The starting design is an antibody Fv modelled against the toxin RelG of Mycobacterium tuberculosis, with its heavy chain (HC) lying along a target helix and its light chain (LC) reaching the start of that helix and nearby loops.

Starting design: VH: EVQLVQSGAEVKKPGSSVKVSCKASGGNFRTFSFSWVRQAPGQGLEWMGVIIPIYDYTNYAQKFQGRVTITADESTSTAYMELSSLRSEDTAVYYCARLGGGVPGFAYWGQGTLVTVSS VL: NFMLTQPHSVSESPGKTVTISCTRSSGSIGRSPVQWYQQRPGSAPTTVIYEDSKRPSGVPDRFSGSIDSSSNSASLTISGLKTEDEADYYCQSYDLDTDVEVFGGGTKLTVL

RelG: MPYTVRFTTTARRDLHKLPPRILAAVVEFAFGDLSREPLRVGKPLRRELAGTFSARRGTYRLLYRIDDEHTTVVILRVDHRADIYRR

Modelled complex:
């Protein structure tokens, strides 16, 4: 039932730039709810990003695609939106 | 079902070390983060440090740097906190805690382990 | 590092409303999400508010959280106060500059 989760080289570089607390949260989400229900936890994107999904949690966002043939979620990017909380 | 079960209470002498365990169930152990938080009698919560096993990362509060070591053993799904050079002011309940659902905040807490350092 | 300052104690009668403040000493309160924990005597803390104002499943809607940028503070509000709400309450946030978790000093709520 759970999807295998993989990070692209670019996504792994994104992970290295995260504050440790956000890294911990991203990892827990990716191997948790995202792995179990990748269609429910995110929204499909359109236009030049068609075929990808975006999932948001707190101050971070994941971009991913779903490979149903191999039961795999491939994480393409990890963005941290700390500026939402900067005031 | 996520559970964090800690080792039992300990009585220690000043100058010794204590190692508290926190066994996790539910989910993929190496993907969790584990923080340790202590609470001296009648006092507030004090964060000690964190381990993120899948990323091989540890970080400690400055107050405990040099005295605390946090480790994880994936084969037994257990996180550990070791505090050395114990003093009477280290008498406290020690909690392990982790995030849940990839959101901020400690969603899951162990039951706590009382460590008493008798002078 | 920043500090989170809470009143040492608050008290109120059953059925009334109480507000517990949590003031951040430096940097904006809005920079990192604020959590609130309830701790009854002899028990581990449990989450009553996360991400400023969200309630975990099972937490009554009479618990609410808010942020006030002008006073640089977070607040936990408990309406319809019950005797079972008597506990210690802690706010908590993450310091993005030093990568540590910061707890407030805690507030003892007494329900008279």
């Amino acid at each position: 039932m759970p999807y295998t989760v993989r990070f692209t080289t670019t996504a792994r570089r994104d992970l290295h730039k995260l504050p440790p607390r956000i890294l911990a949260a991203v990892v827990e989400f990716a191997f948790g709810d995202l792995s179990r229900e990748p269609l429910r936890v995110g929204k499909p994107l359109r236009r030049e990003l068609a075929g990808t999904f975006s999932a948001r949690r707190g101050t971070y966002r994941l971009l991913y695609r779903i490979d149903d043939e191999h039961t795999t979620v491939v994480i393409l990017r990890v963005d941290h939106r700390a500026d939402i909380y900067r005031r | 079902e996520v559970q964090l079960v800690q080792s039992g209470a300990e009585v220690k002498k000043p100058g010794s070390s204590v190692k508290v365990s926190c066994k996790a169930s539910g989910g993929n152990f190496r993907t969790f983060s584990f923080s340790w938080v202590r609470q001296a009698p009648g006092q507030g919560l004090e964060w000690m440090g964190v381990i993120i096993p899948i990323y091989d990362y540890t970080n400690y509060a400055q107050k405990f740097q040099g005295r605390v070591t946090i480790t994880a053993d994936e084969s037994t799904s257990t996180a550990y906190m070791e505090l050395s050079s114990l003093r009477s002011e280290d008498t406290a309940v020690y909690y392990c805690a982790r995030l849940g659902g990839g959101v901020p905040g400690f969603a899951y807490w162990g039951q706590g382990t009382l460590v008493t350092v008798s002078s | 590092n920043f500090m989170l300052t809470q009143p040492h104690s608050v008290s109120e009668s059953p059925g009334k409303t109480v507000t517990i403040s949590c003031t951040r000493s430096s940097g904006s309160i809005g920079r990192s999400p604020v959590q609130w924990y309830q701790q009854r005597p002899g028990s581990a803390p449990t989450t009553v508010i996360y991400e400023d104002s969200k309630r975990p499943s099972g937490v009554p809607d009479r618990f609410s959280g808010s942020i006030d940028s002008s006073s640089n503070s977070a607040s936990l509000t408990i309406s319809g106060l019950k005797t079972e709400d008597e506990a210690d309450y802690y706010c908590q946030s993450y310091d993005l500059d030093t990568d540590v978790e910061v707890f407030g000093g805690g507030t003892k709520l007494t329900v008279l």

All structures and effects described here are computed, and none is measured. Numbering is sequential along each chain, and residues without an HC or LC prefix are the target's.

HC T31, HC I52, HC I54, HC Y55 and HC Y57 cover a nonpolar strip made of P20, L23, A24, V27 and F31. HC R98 forms a salt bridge with E28. LC E101 forms one with R21, which is flanked by HC L99 and LC Y94, while CDR-L1 meets the target's tail around Y85.

What does the swap HC G101→R do to predicted binding?

Essentially nothing, so it is not kept. The glycine in CDR-H3 only grazes E28, F29 and R57, whereas arginine reaches D33 and forms a salt bridge. That pairing may only just repay the cost of desolvating and ordering a long, charged side chain.

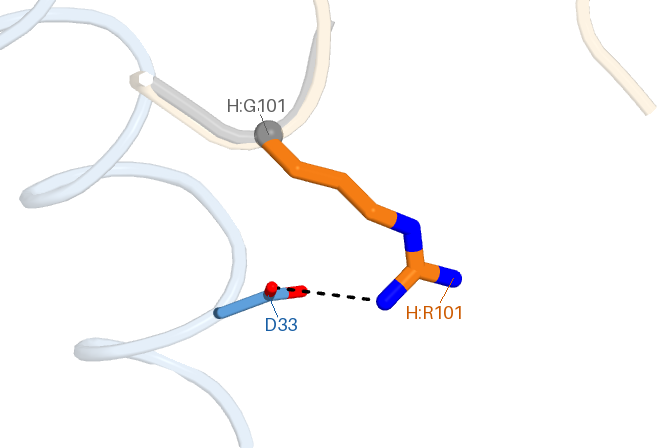
HC G101→R beside D33, with the old side chain gray, the new one orange and target residues blue. These views use one predicted model apiece and draw its polar contacts as dashes; the description keeps to bonds found in a majority of the models.

Is HC P104→D predicted to be affinity-enhancing, affinity-reducing or neutral?

Neutral, and the starting design stays. Proline hardly meets R21, while aspartate lies against it and pairs with its charge. Other contacts come and go, including the loss of the hydrogen bond from LC E51 to the G58 backbone, and these shifts may offset the salt bridge.

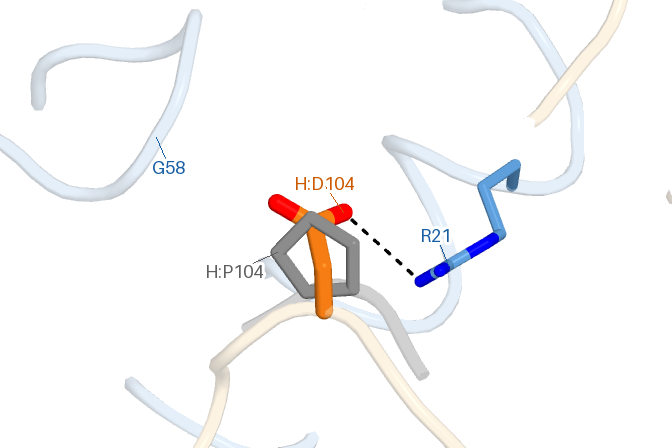
HC P104→D with R21 and G58.

If a variant with HC F32→K, HC Y55→F and HC R98→K were built, would it outbind the best design so far?

Probably not; it is predicted to fall short and is dropped. HC K32 stays as marginal to E28 as the phenylalanine, HC F55 adds V27 to its L23 contact, and HC K98 preserves the bridge to E28. Elsewhere, LC Y94 loses its hydrogen bond to the R21 backbone, but the contacts single out no swap as the cause.

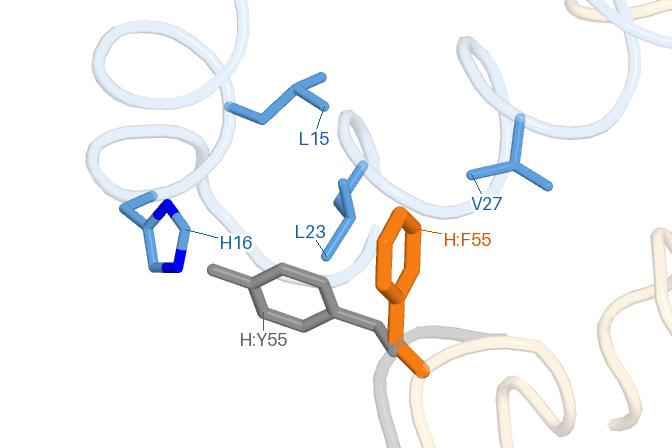
HC Y55→F with L15, H16, L23 and V27.

How does LC R31→V affect modelled binding?

It stays about the same, and the swap is left behind. The arginine bonds to Y85 backbone to backbone. Valine rests against Y85 instead, and the backbone of neighbouring LC G30 supplies a hydrogen bond, suggesting that the arginine side chain is dispensable.

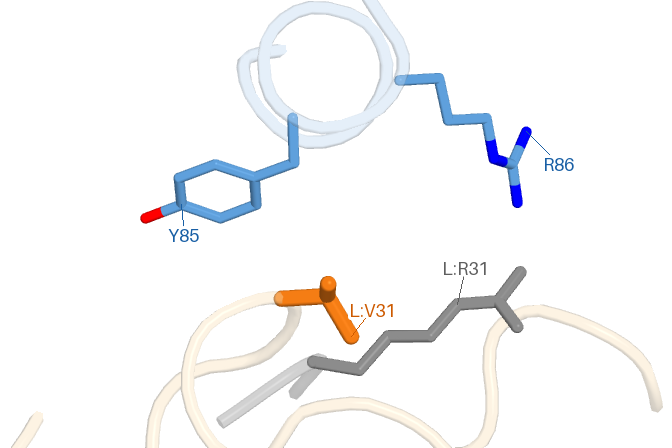
LC R31→V with Y85 and R86.

Taken together, do HC T31→M, HC F32→H and HC V103→W enhance predicted affinity, reduce it or leave it alone?

They leave it about level, and none is kept. Methionine holds F31 but not V27, and histidine turns a faint contact with E28 into a hydrogen bond. Where valine merely brushes R57, tryptophan spreads over R21, I22, G58, T59 and Y60. However, HC L99 comes off A24 and A25, so the new packing may simply replace the old.

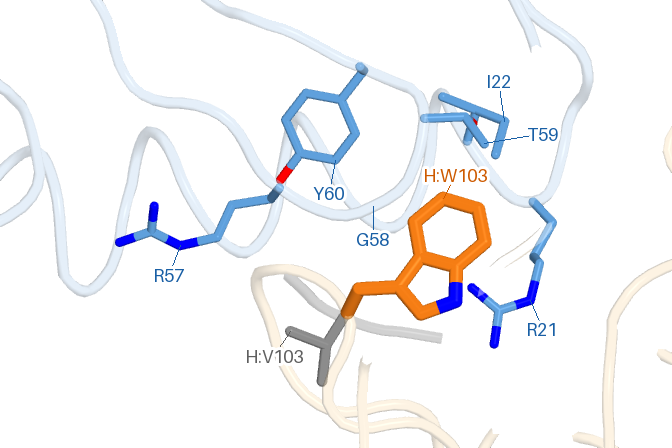
HC V103→W with R21, I22, R57, G58, T59 and Y60.

Would a variant carrying LC Q35→K beat the best design so far?

Probably not; it is predicted to fall far short and is discarded. The glutamine sits at the fringe of R21, so lysine could bring like charges together. The variant's pose is too uncertain to confirm that.

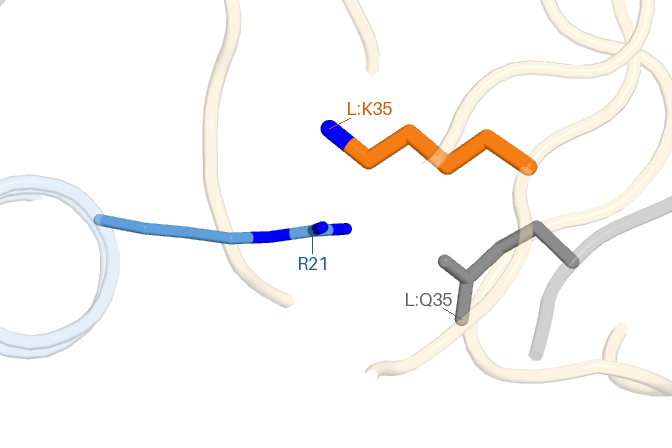
LC Q35→K with R21.

What consequence do HC I52→V, LC E51→S and LC D99→F have for predicted binding?

None to speak of, so the starting design stands. The smaller valine keeps A24 but gives up P20, and serine loses the glutamate's hydrogen bond to the G58 backbone. Phenylalanine covers P19 as well as the P20 that aspartate touches. Aromatic rings suit proline surfaces, so gains and losses may cancel.

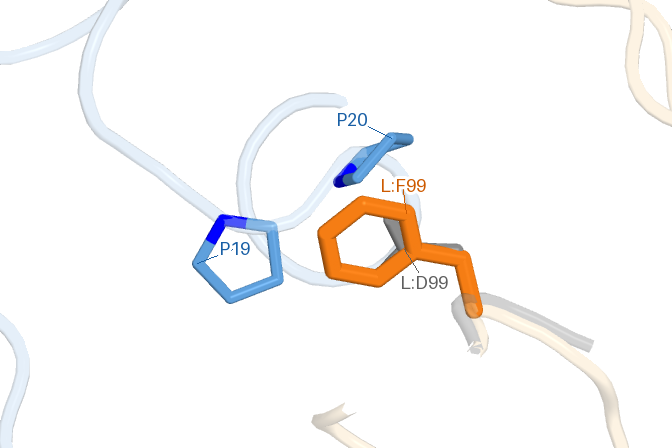
LC D99→F with P19 and P20.

How should the combination of HC I54→L, HC G101→Y and LC R31→M be classified for affinity?

As strongly affinity-reducing in the prediction, and it is set aside. Beforehand, HC I54 lies on V27 and F31, HC G101 skims E28, F29 and R57, and LC R31 bonds to the Y85 backbone. The variant cannot be placed reliably, so its contacts offer no explanation, and no single swap can be blamed.

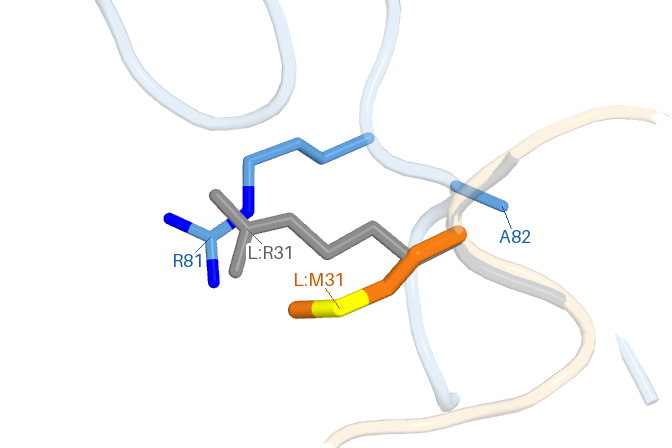
LC R31→M with R81 and A82, the old binder overlaid on the new pose.

Assuming LC R31→F, LC S32→Y and LC Q92→R were made together, would they improve on the best design so far?

Probably not; computed binding is far weaker, and they are dropped. LC R31 and LC S32 originally sit by Y85, and LC Q92 is just within reach of R21. Large rings might crowd the tail, and arginine might repel R21, but without a dependable pose both remain guesses.

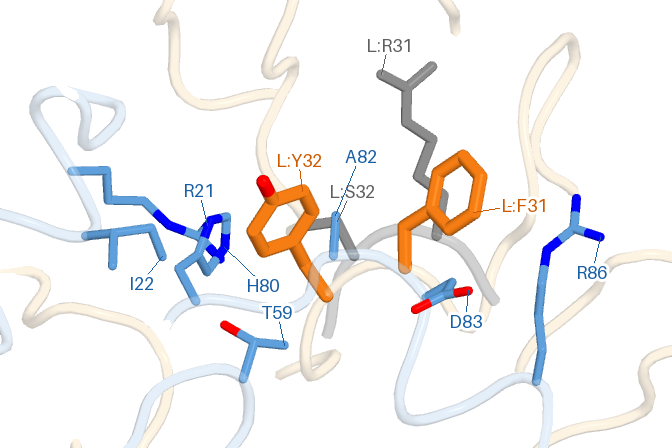
LC S32→Y and LC R31→F with R21, I22, T59, H80, A82, D83 and R86.

What happens to modelled binding with HC I54→W, HC Y57→I and LC Y94→F?

It hardly changes, and the swaps are not adopted. Tryptophan covers V27 and F31 just as isoleucine does, while HC I57 largely lets go of P20. LC F94 lacks the hydroxyl and loses the bond to the R21 backbone, but still lies against R21 and adds P19. That hydrogen bond seems expendable, at least in this company.

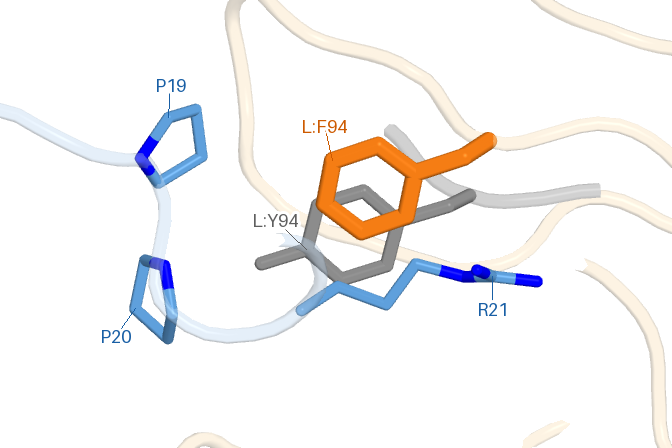
LC Y94→F with P19, P20 and R21.

Is HC T31→R expected to raise affinity, lower it or be neutral?

It is expected to lower it, so threonine stays. The threonine rests on V27 and F31, a nonpolar patch that offers a charge no partner. Such a mismatch is plausible, though the model gives no trustworthy placement for the arginine.

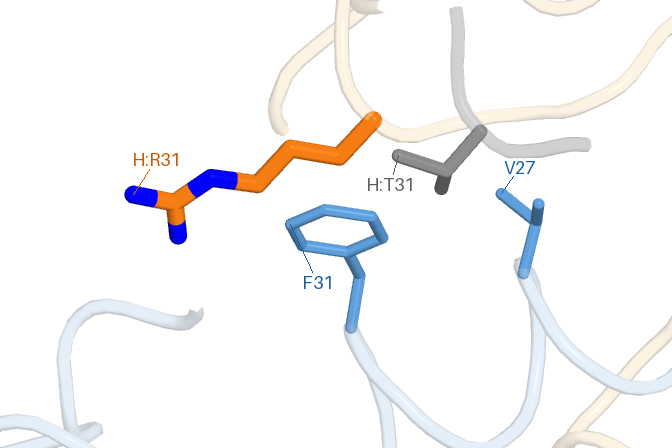
HC T31→R with V27 and F31.

If HC T31→H, HC S33→T and HC Y57→I were built in, would the variant beat the best design so far?

Most likely yes, by a large predicted margin, and all three swaps are carried forward. Serine scarcely reaches A24 and E28, but HC T33 nestles against A24, V27 and E28, hydrogen bonding to E28 through both backbone and side chain. HC H31 keeps F31 and leaves V27. HC I57 releases P20, which HC N59 picks up, while HC I52 gains L23 and HC Y55 gains V27. The threonine looks the likeliest contributor, although this trial alone cannot separate the three.

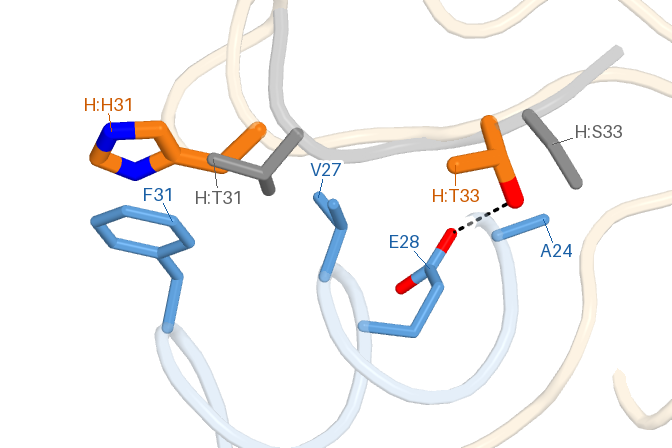
HC S33→T and HC T31→H with A24, V27, E28 and F31.

What does LC Y94→Q do to the predicted binding of this new design?

Binding is predicted to become much weaker, so tyrosine stays. Glutamine still lies against R21, but the salt bridge from LC E101 to R21 disappears, as does the contact of HC L99 with it. Since phenylalanine is tolerated in an earlier combination, the aromatic ring probably matters most, perhaps by holding R21 where its other partners can reach it.

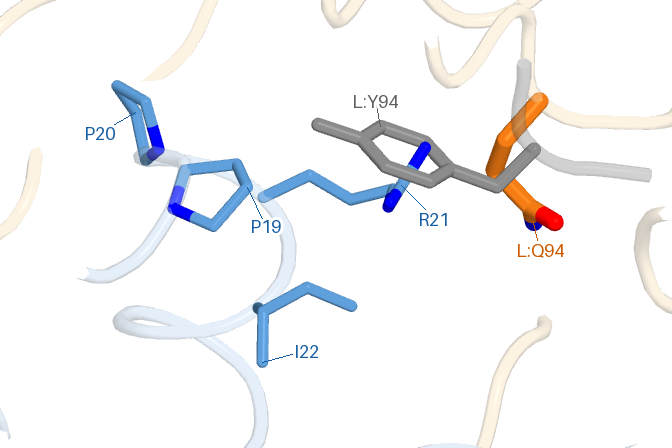
LC Y94→Q with P19, P20, R21 and I22.

Does HC G105→A count as affinity-enhancing, affinity-reducing or neutral?

Affinity-enhancing in the model, and it joins the best design so far. Neither glycine nor alanine does more than graze R21, but the backbone of adjacent HC P104 now hydrogen bonds to it. Alanine allows fewer backbone conformations than glycine, so it may steady CDR-H3 in a shape that suits R21.

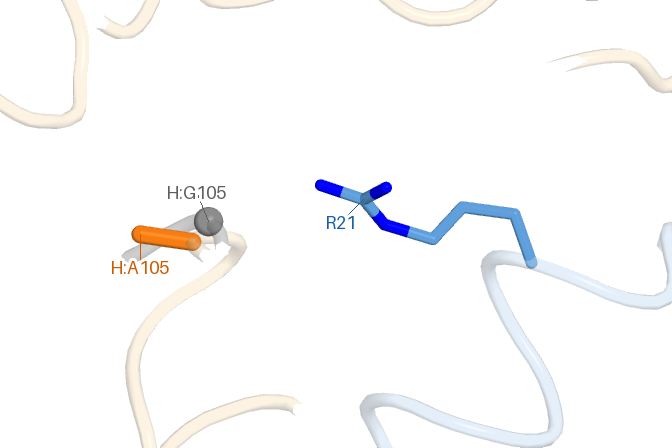
HC G105→A with R21.

Would adding HC F32→L give a tighter binder than the best design so far?

Probably not; they are predicted to be even, and phenylalanine remains. Either side chain is peripheral to E28, and small shifts elsewhere, such as a backbone hydrogen bond from HC G102 to Y60, bring no evident benefit.

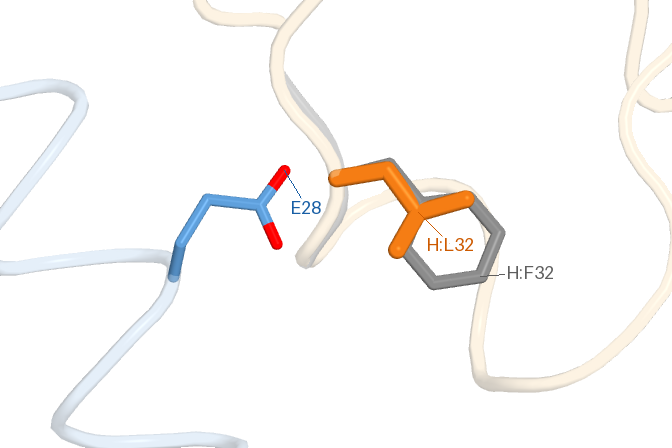
HC F32→L with E28.

What consequence does HC T33→S have for computed binding?

It becomes much weaker, so threonine is retained. Serine has a hydroxyl too, yet it loses the hydrogen bonds to E28 and the close fit against A24 and V27. HC I52 also slips off L23, and HC I54 off F31. This trial isolates one of the three earlier swaps, and suggests that threonine's methyl group both fills space against the helix and orients the hydroxyl.

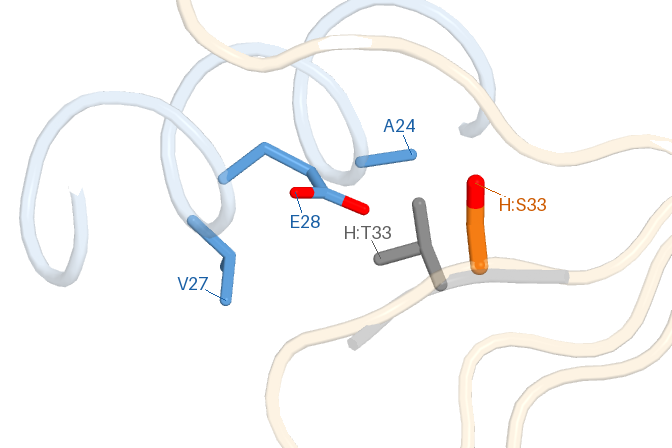
HC T33→S with A24, V27 and E28.

Made in the best design so far, is HC P104→D affinity-enhancing, affinity-reducing or neutral?

Slightly affinity-enhancing by prediction, and it is kept. A salt bridge to R21 replaces proline's backbone hydrogen bond, while the LC I29 backbone bonds to R86 and LC D52 meets Y85. The same swap is neutral in the starting design, so its small benefit seems to depend on the intervening swaps, possibly the neighbouring HC A105.

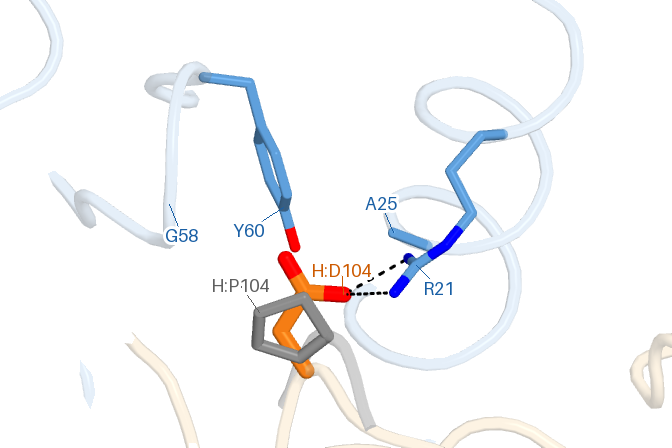
HC P104→D with R21, A25, G58 and Y60.

The best design overall carries HC T31→H, HC S33→T, HC Y57→I, HC P104→D and HC G105→A. It is predicted to bind far better than the start, with a confidently modelled interface.

Final design: VH: EVQLVQSGAEVKKPGSSVKVSCKASGGNFRHFTFSWVRQAPGQGLEWMGVIIPIYDITNYAQKFQGRVTITADESTSTAYMELSSLRSEDTAVYYCARLGGGVDAFAYWGQGTLVTVSS VL: NFMLTQPHSVSESPGKTVTISCTRSSGSIGRSPVQWYQQRPGSAPTTVIYEDSKRPSGVPDRFSGSIDSSSNSASLTISGLKTEDEADYYCQSYDLDTDVEVFGGGTKLTVL

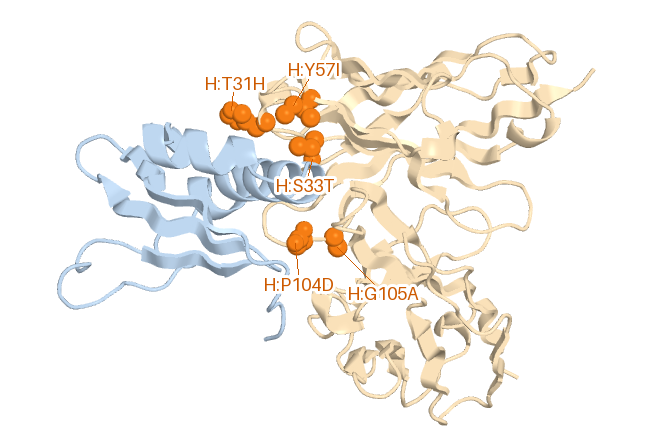
The whole final complex, with RelG pale blue, the binder pale orange and side chains that differ from the start as orange spheres.

Against RelG, the predictions favor a close fit along the helix from P20 to F31. They favor threonine over serine at HC 33, where it combines packing with hydrogen bonding to E28, and they keep HC R98 paired with that same glutamate. Hydrophobic side chains at HC 52, HC 54 and HC 55 cover L23, A24, V27 and F31, with an uncharged residue at HC 31 beside them.

The other anchor is R21. Here the predictions favor an aromatic ring at LC 94, nonpolar packing from HC L99, an acid at LC 101 and, more modestly, another at HC 104, with alanine in place of glycine at HC 105. LC P33, LC E51 and LC D52 complete the interface on the loops around G58, Y85 and R86.

The predictions disfavor positive charge at HC 31 or LC 35 and the loss of the ring at LC 94. Bulky CDR-L1 residues combined with arginine at LC 92 also fare poorly. An added salt bridge or a larger side chain is often neutral, so a new contact is best judged alongside what happens to the existing hold on the helix.